Reading an antibody interface on a PIN-domain protein

A glutamate sits on a short loop between helices, right beside an arginine, so the site presents opposite charges side by side. The target is a putative nucleic acid-binding PIN-domain protein from Chamaesiphon, and the binder is an antibody Fv.

Target: MSIWILDTDHLSLLHRENSQLIERLSLHQQDRVVITIVTAEEQLRGRLSVISKASDPKSKTSLSLAYQNLRLTIESLQEFEQIDFDLEAESIYHQLRQQKIRIGTQDLRIASIALANQATLLTRNYRDFSQVPNLIIDDWTRADR

Starting binder: VH: EVQLEQSGAELMKPGASVKISCKATGYSKPDRNPEWIKQRPGHSLEWIGEILQLEGEEYYNEKVKGKVTFTADASSNTAYMQLSSLTSEDSAVYYCARHRYLNTYWGQGTTLTVSS VL: DIELTQSPATLSVTPGDSVSLSCRASQSVGRLLHWYQQKSHESPRLLIKYATQLDSGIPSRFSGSGSGTDFTLSINSVETEDFGVYFCQQRYDDEPTFGGGTKLDIK

Predicted structure:
């Protein structure tokens, strides 16, 4: 039983019903398909940003709709097992930072969780994540794999 | 456990507009994307479109552009489909569904009759 | 549009017969081909997902096969409750489409 971590881009494409991703998921029903707590944080931060913009008196964005979307996001995240940024992931994260790996801090935290769990990270961002030593990366949203 | 209850049958005149509702009750596993399907008597099922609630986006079948508008009210867990400028071609049973990548939960259907 | 052509349009059988229903796609849809059953005056019911996988609660006399453009729904030993219309559906692109249906009638 393999562990597959959906990066933020895969989660978004799953919500948009990307056909290649859905087809690949159908072949892996016996495996663990999960997200990280860092990805959950990113999703929530996006919704909180919209609420902040809707609070501006000049905004045309509906504040009530912004809060409804926050609730929907909270409920949607509960569909997924979420893997924590635990002490092992934190240790790996600090080691990777010392190696001057040039990717964003959120991405590095996601990579550290994947490494701590010996998981494959599903992402479209091969360019950045390929810089992380020993990280197994795949992209289930491409037809040619 | 999830139940989709649609509004009742409608008898409408050509040129009018109608709004069909679909309320979800029961377990709230994320069948969160309302989807609508049309079936004329003796015909196949026709996908009308869906709301991607998390994305705030709506996708419509190209054939219904300009005729159909989707809305949803998350607080009441109710989705709506409005059809405008009704013609006899709009006479059909309209099904709502709440799906997780497949049509898992279906409403009972709403019969629309447009009488000229 | 991805067009799905079902054949035959009507199939008359006696309970106990085994049947196969065909669905052909105008272009490859991979395994994203699903089968529904609709009995008279009822909402459609999902039978087969991803070409070959029985949905929960569906009797094992139903089976699906195929990939790409050619798909088959098989019913081993048809029962009286199986009469109705069968539709295939693709969800490969962003505009799902249904086939024209195969009506399974009692003879």
């Amino acid at each position: 039983m393999s562990i597959w971590i959906l990066d933020t881009d895969h989660l978004s494409l799953l919500h948009r019903e990307n056909s290649q991703l859905i087809e690949r998921l159908s072949l892996h029903q016996q495996d663990r398909v999960v997200i990280t707590i860092v990805t959950a944080e990113e999703q929530l931060r996006g919704r909180l940003s919209v609420i902040s913009k809707a609070s501006d008196p000049k905004s045309k964005t509906s504040l009530s709709l912004a809060y409804q979307n926050l609730r929907l996001t909270i409920e949607s995240l509960q569909e997924f097992e979420q893997i924590d940024f635990d002490l092992e992931a934190e240790s790996i994260y600090h080691q990777l930072r010392q190696q001057k790996i040039r990717i964003g801090t959120q991405d590095l935290r996601i990579a550290s969780i994947a490494l701590a769990n010996q998981a494959t990270l599903l992402t479209r961002n091969y360019r950045d994540f390929s810089q992380v030593p020993n990280l197994i990366i795949d992209d289930w949203t491409r037809a040619d794999r | 456990e999830v139940q989709l209850e649609q509004s009742g049958a409608e008898l409408m005149k050509p040129g009018a507009s109608v709004k069909i509702s679909c309320k979800a009750t029961g377990y709230s596993k994320p069948d969160r994307n309302p989807e609508w399907i049309k079936q004329r008597p003796g015909h196949s099922l026709e996908w009308i479109g869906e709301i991607l609630q998390l994305e705030g986006e709506e996708y419509y079948n190209e054939k219904v552009k300009g005729k159909v508008t989707f809305t949803a009210d998350a607080s009441s867990n109710t989705a709506y489909m409005q059809l405008s400028s009704l013609t006899s071609e709009d006479s059909a049973v309209y099904y709502c569904a709440r799906h997780r990548y497949l049509n898992t939960y279906w409403g009972q259907g709403t019969t629309l009759t447009v009488s000229s | 549009d991805i067009e799905l052509t079902q054949s035959p349009a009507t199939l008359s059988v006696t309970p106990g017969d085994s049947v196969s229903l065909s669905c052909r796609a105008s272009q490859s849809v991979g395994r994203l081909l699903h089968w529904y059953q609709q009995k008279s005056h009822e909402s459609p019911r999902l039978l087969i997902k991803y070409a070959t996988q029985l949905d929960s609660g569906i009797p094992s006399r139903f089976s699906g096969s195929g990939s790409g453009t050619d798909f088959t729904l098989s019913i081993n030993s048809v029962e009286t409750e199986d009469f109705g219309v069968y539709f295939c559906q693709q969800r490969y692109d962003d505009e799902p489409t249904f086939g024209g249906g195969t009506k399974l009638d009692i003879k």

That pair is Glu17 and Arg16. Residues without a chain label are the target's, and numbering runs sequentially along each chain. Every structure and binding effect here is computed, not measured. Each candidate is built on the baseline, the best design so far, and its mutations are kept only if it becomes the new baseline.

Problem. True or false: heavy-chain H99K+Y101F with light-chain R31E+L32P strengthens predicted binding.

Solution. False; it gets far weaker, with no reliable pose. Heavy-chain His99 hydrogen-bonds to Glu17 in the baseline, and light-chain Arg31 lies against Glu23. Glutamate there may repel Glu23, while proline may distort CDR-L1.

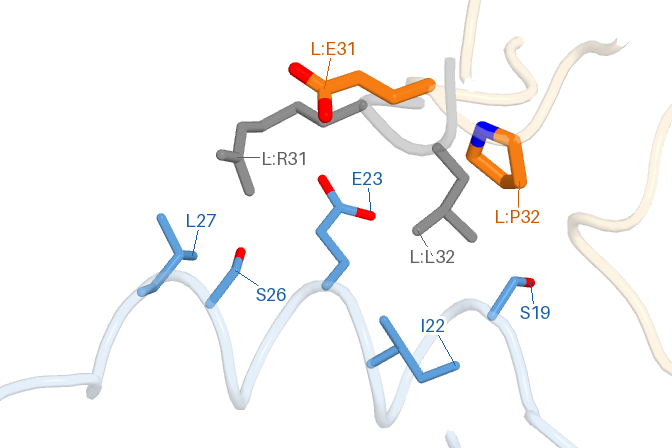
Light-chain R31E+L32P near Ser19 and Glu23, with old side chains gray, new ones orange and target residues blue. Each close-up shows one of several predicted models, with close polar atoms joined by dashes; only those that persist from model to model count as bonds in the text.

Problem. Is predicted binding preserved with heavy-chain L52F+Q53P+E55M and light-chain G30Y?

Solution. Preserved and improved, giving a new baseline. In CDR-H2, heavy-chain Phe52 extends its contact from Arg16 to Glu17, and heavy-chain Met55 adds Ser12 and His15. Light-chain Tyr30 reaches Ala143. Broader packing may explain the gain, though no mutation is tested alone.

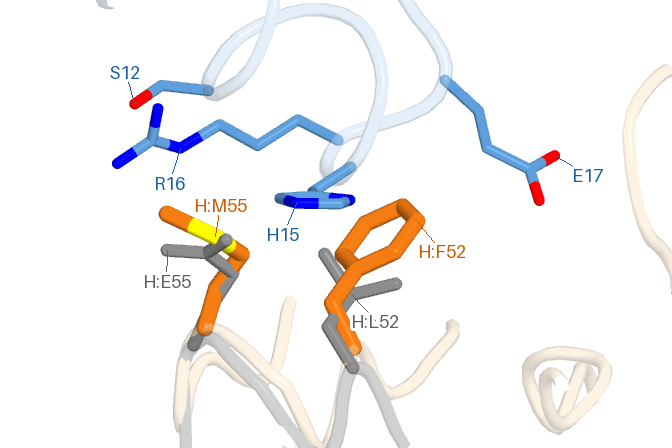
Heavy-chain E55M+L52F beside Ser12, His15, Arg16 and Glu17.

Problem. True or false: with heavy-chain K29S+P34S+L54V+H99R, predicted binding falls below the baseline.

Solution. False; it is about equal, and the baseline stays. Heavy-chain Arg99 turns a hydrogen bond to Glu17 into a salt bridge, but heavy-chain Val54 loses leucine's contact with Ser76. Gains and losses may cancel.

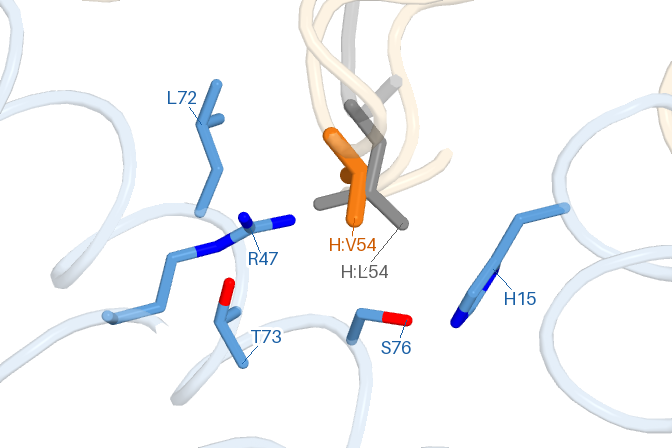
Heavy-chain L54V among His15, Arg47, Leu72 and Ser76.

Problem. How does heavy-chain N33S+Y59H with light-chain Y30K compare with the baseline?

Solution. It is predicted to underperform. Heavy-chain positions 33 and 99 both lose hydrogen bonds to Glu17. Light-chain Lys30 gains bonds to Gln20 and the Ala143 backbone, apparently without compensating.

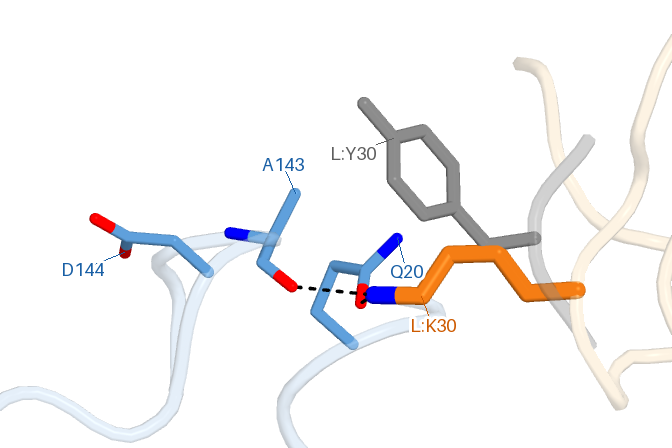
Light-chain Y30K near Gln20, Ala143 and Asp144.

Problem. Is light-chain R31E+L32I+Y50L harmful or helpful to the modelled complex?

Solution. Very harmful, leaving no trustworthy pose. All three original side chains touch Glu23, light-chain Arg31 through a salt bridge. Reversing that charge while removing a neighbouring aromatic ring plausibly undoes the patch.

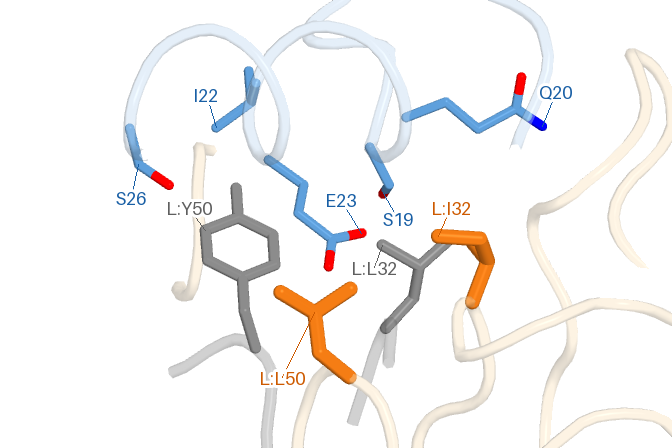
Light-chain L32I+Y50L near Ser19, Ile22 and Glu23.

Problem. True or false: heavy-chain P30G+L54V+H99R strengthens predicted binding.

Solution. True, and this becomes the baseline. Heavy-chain Arg99, in CDR-H3, again pairs with Glu17. Heavy-chain Val54 gives up Leu72 but keeps His15, Ser76 and the backbone hydrogen bond to Arg47. Those two mutations only tied earlier, so their companions seem to matter. Heavy-chain Gly30 loses a Glu79 contact, so any benefit from it may lie in loop flexibility.

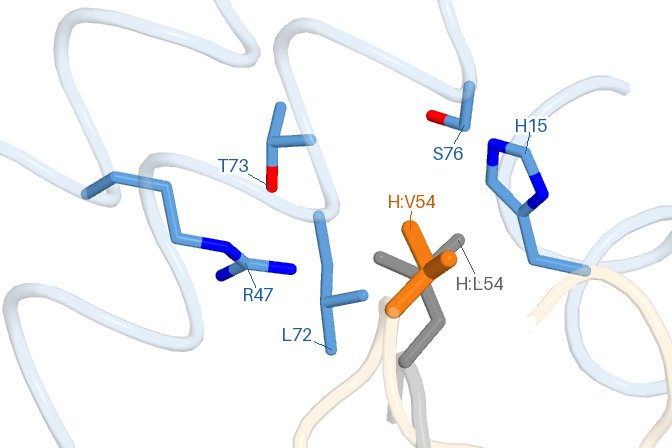
Heavy-chain L54V near His15, Arg47 and Ser76.

Problem. Does predicted binding survive heavy-chain E57P with light-chain Y30V+R31T+Y92S?

Solution. No, it is greatly reduced, and the pose is uncertain. Two salt bridges lose their charged binder partners: heavy-chain Glu57 to Arg16, and light-chain Arg31 to Glu23. Either loss could matter.

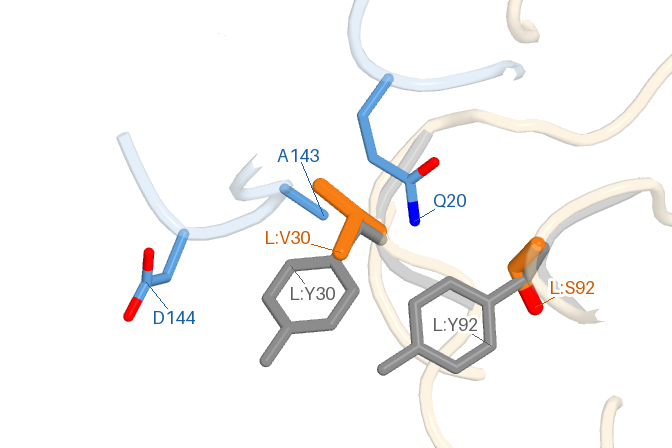
Light-chain Y30V+Y92S, laid onto the baseline pose, near Gln20 and Ala143.

Problem. True or false: heavy-chain R100E with light-chain Y30F+L32I leaves predicted binding below the baseline.

Solution. True, far below. Heavy-chain position 100 loses its salt bridge to Glu79 and brings a negative charge near Glu17, a likely liability. Light-chain Phe30 still covers Ala143, while light-chain Ile32 only grazes Ser19 and Glu23.

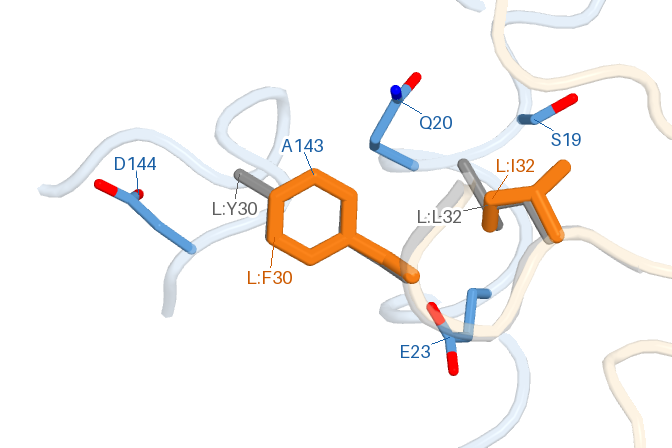
Light-chain L32I+Y30F near Ser19, Glu23 and Ala143.

Problem. Evaluate heavy-chain P53L with light-chain Y30W+R31F+Y50N against the baseline.

Solution. It is expected to do far worse. Light-chain Phe31 touches Glu23 but cannot form a salt bridge, and light-chain Asn50 trades packing on Ile22 and Glu23 for a hydrogen bond. Neutral contacts seem a poor substitute, even with light-chain Trp30 reaching Gln20.

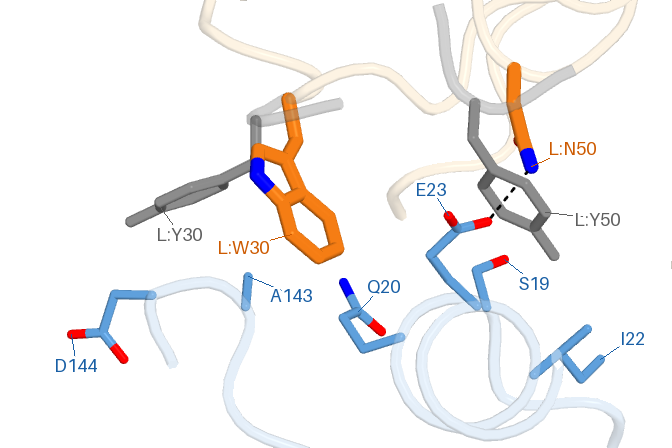
Light-chain Y30W+Y50N near Gln20, Ile22, Glu23 and Ala143.

Problem. Does heavy-chain V54P+Y101N with light-chain Y30R+L32I help or harm predicted binding?

Solution. It harms it greatly, and the pose shifts. Heavy-chain Pro54, which has no backbone NH, loses the bond to Arg47. Heavy-chain Asn101 keeps a backbone bond to Glu17 but loses the ring's packing on Leu14 and Ile22. New salt bridges to Arg16 and Glu79 do not rescue it.

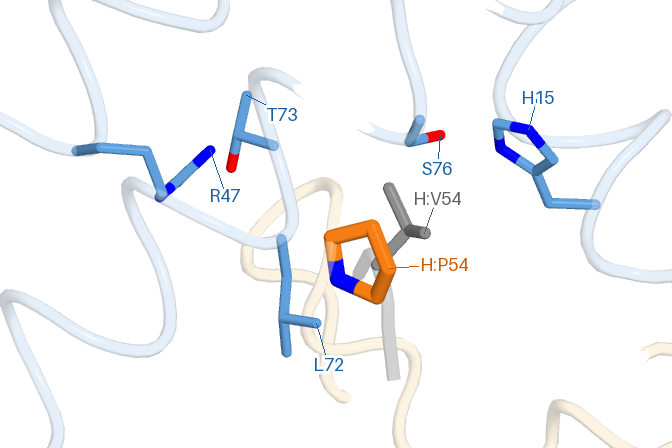
Heavy-chain V54P among Arg47, Leu72, Thr73 and Ser76.

Problem. True or false: heavy-chain R99H+Y101R with light-chain R31S+Y50W improves predicted binding.

Solution. False; it is much weaker, with no dependable pose. The arginines pairing with Glu17 and Glu23 both go, and a charge replaces the ring beside hydrophobic Leu14 and Ile22. Any of these could contribute.

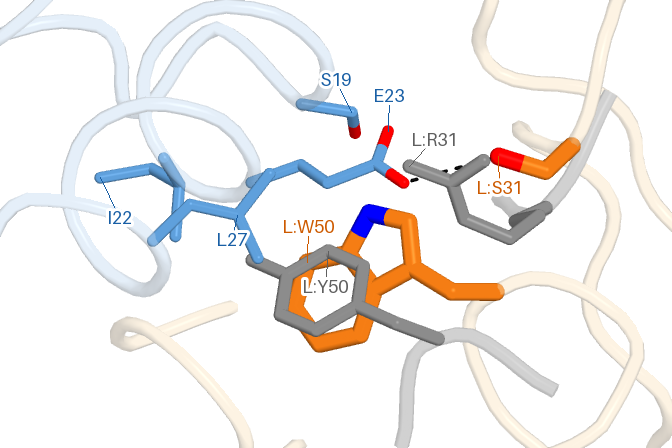
Light-chain Y50W+R31S near Ile22, Glu23 and Leu27.

Problem. Is predicted binding maintained with heavy-chain K29L+D31V+Y101A and light-chain Y50W?

Solution. No, it drops sharply, and no clear pose emerges. Both original tyrosines rest on Ile22. Alanine probably leaves a gap and tryptophan may not fit, outweighing any relief from removing heavy-chain Asp31 near Glu79.

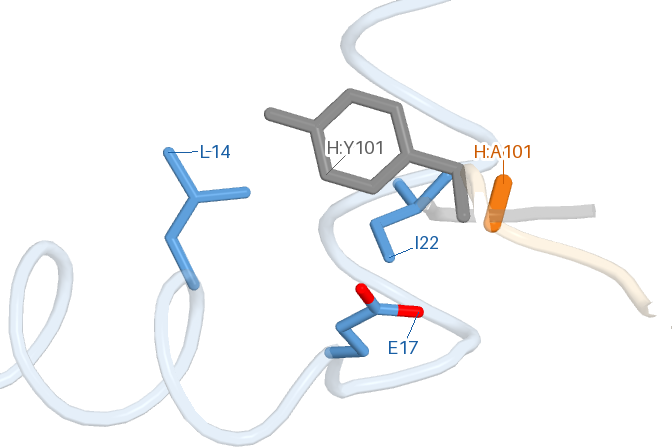
Heavy-chain Y101A, laid onto the baseline pose, beside Leu14, Glu17 and Ile22.

Problem. True or false: heavy-chain K29H+P53Y with light-chain Y50S+R91T is predicted to bind less well than the baseline.

Solution. True, by a wide margin, and without a credible pose. Serine cannot cover Ile22 and Glu23 as light-chain Tyr50 does. Light-chain Arg91 bonds to Ser19 through backbone, and the heavy-chain positions make only glancing contacts, so their roles are unclear.

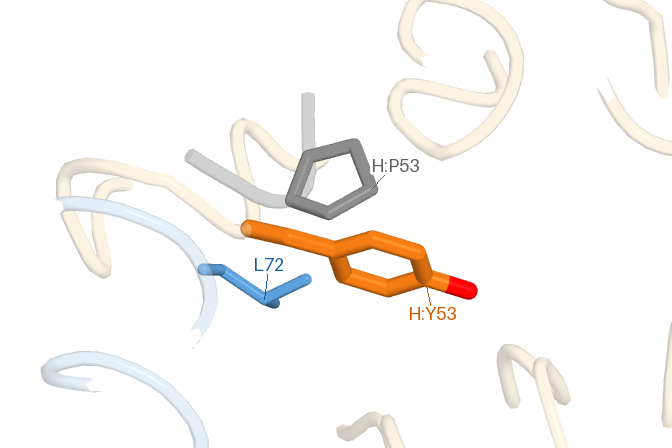
Heavy-chain P53Y beside Leu72.

Problem. How does heavy-chain D31L+G56D with light-chain L32A+Y92E measure up?

Solution. It is predicted to outperform the baseline, and replaces it. In CDR-H1, heavy-chain Leu31 removes a like charge near Glu79, bonds to that residue through backbone and rests against Ser76. Heavy-chain Asp56 hydrogen-bonds to Asn69, and light-chain Glu92 to Gln20. Light-chain Ala32 sheds most of leucine's contacts, so bulk there seems dispensable in this combination.

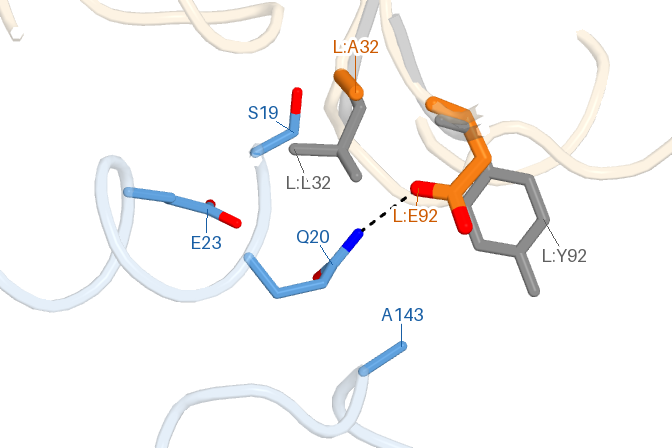
Light-chain L32A+Y92E near Ser19, Gln20 and Glu23.

Problem. Is heavy-chain L31R with light-chain Q53S+R91L harmful or helpful in the prediction?

Solution. Strongly harmful, with no convincing pose. Arginine might seem suited to Glu79, yet it displaces the leucine against Ser76. Light-chain Gln53's bond to Ser26 and light-chain Arg91's to Ser19 are also at risk. The contacts cannot identify the cause.

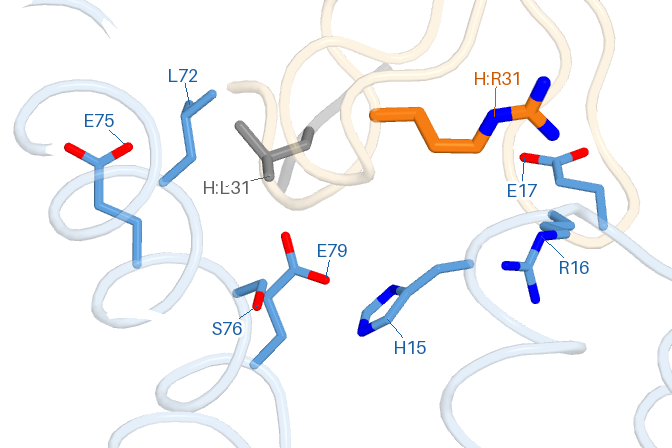
Heavy-chain L31R, laid onto the baseline pose, near Glu75, Ser76 and Glu79.

Problem. True or false: heavy-chain F52E+P53Q with light-chain Y30S+R31K strengthens predicted binding.

Solution. False; it becomes far weaker, and the binder shifts. Heavy-chain Glu52 loses the ring's contact with Glu17, and light-chain Ser30 leaves Ala143. Light-chain Lys31 makes no lasting contact, suggesting that charge alone may not secure Glu23.

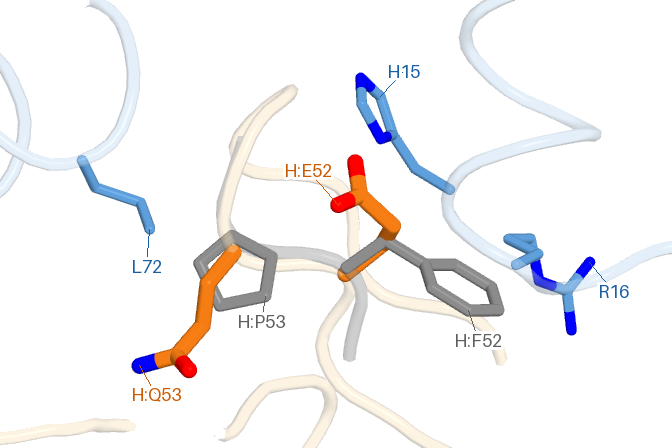
Heavy-chain F52E+P53Q near His15, Arg16 and Leu72, with the old binder laid onto the new pose.

The best design carries heavy-chain P30G+D31L+L52F+Q53P+L54V+E55M+G56D+H99R and light-chain G30Y+L32A+Y92E. It is predicted to bind far better than the start, with a confidently modelled interface.

Final binder: VH: EVQLEQSGAELMKPGASVKISCKATGYSKGLRNPEWIKQRPGHSLEWIGEIFPVMDEEYYNEKVKGKVTFTADASSNTAYMQLSSLTSEDSAVYYCARRRYLNTYWGQGTTLTVSS VL: DIELTQSPATLSVTPGDSVSLSCRASQSVYRALHWYQQKSHESPRLLIKYATQLDSGIPSRFSGSGSGTDFTLSINSVETEDFGVYFCQQREDDEPTFGGGTKLDIK

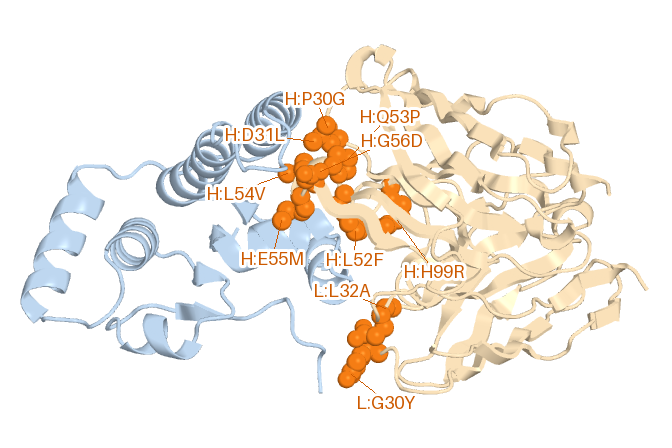
The final complex, target pale blue and binder pale orange, with side chains that differ from the start as orange spheres.

What does this target want? Mutations arrive in groups, so individual assignments remain inferences. The predictions favor arginines facing its glutamates: heavy-chain Arg99 at Glu17, supported by heavy-chain Asn33, heavy-chain Arg100 at Glu79, and light-chain Arg31 at Glu23. Around Arg16 they favor heavy-chain Glu57 for charge and heavy-chain Phe52 and Met55 for packing.

They also favor tyrosines at heavy-chain 101 and light-chain 50 over Ile22, and at light-chain 30 against Ala143. Heavy-chain Leu31 and Val54 supply aliphatic contact with Ser76, while heavy-chain Asp56 and light-chain Glu92 hydrogen-bond to Asn69 and Gln20. They disfavor acidic side chains facing Glu23 or Glu79, proline at heavy-chain 54, and replacing those tyrosines or light-chain Arg31 or Arg91.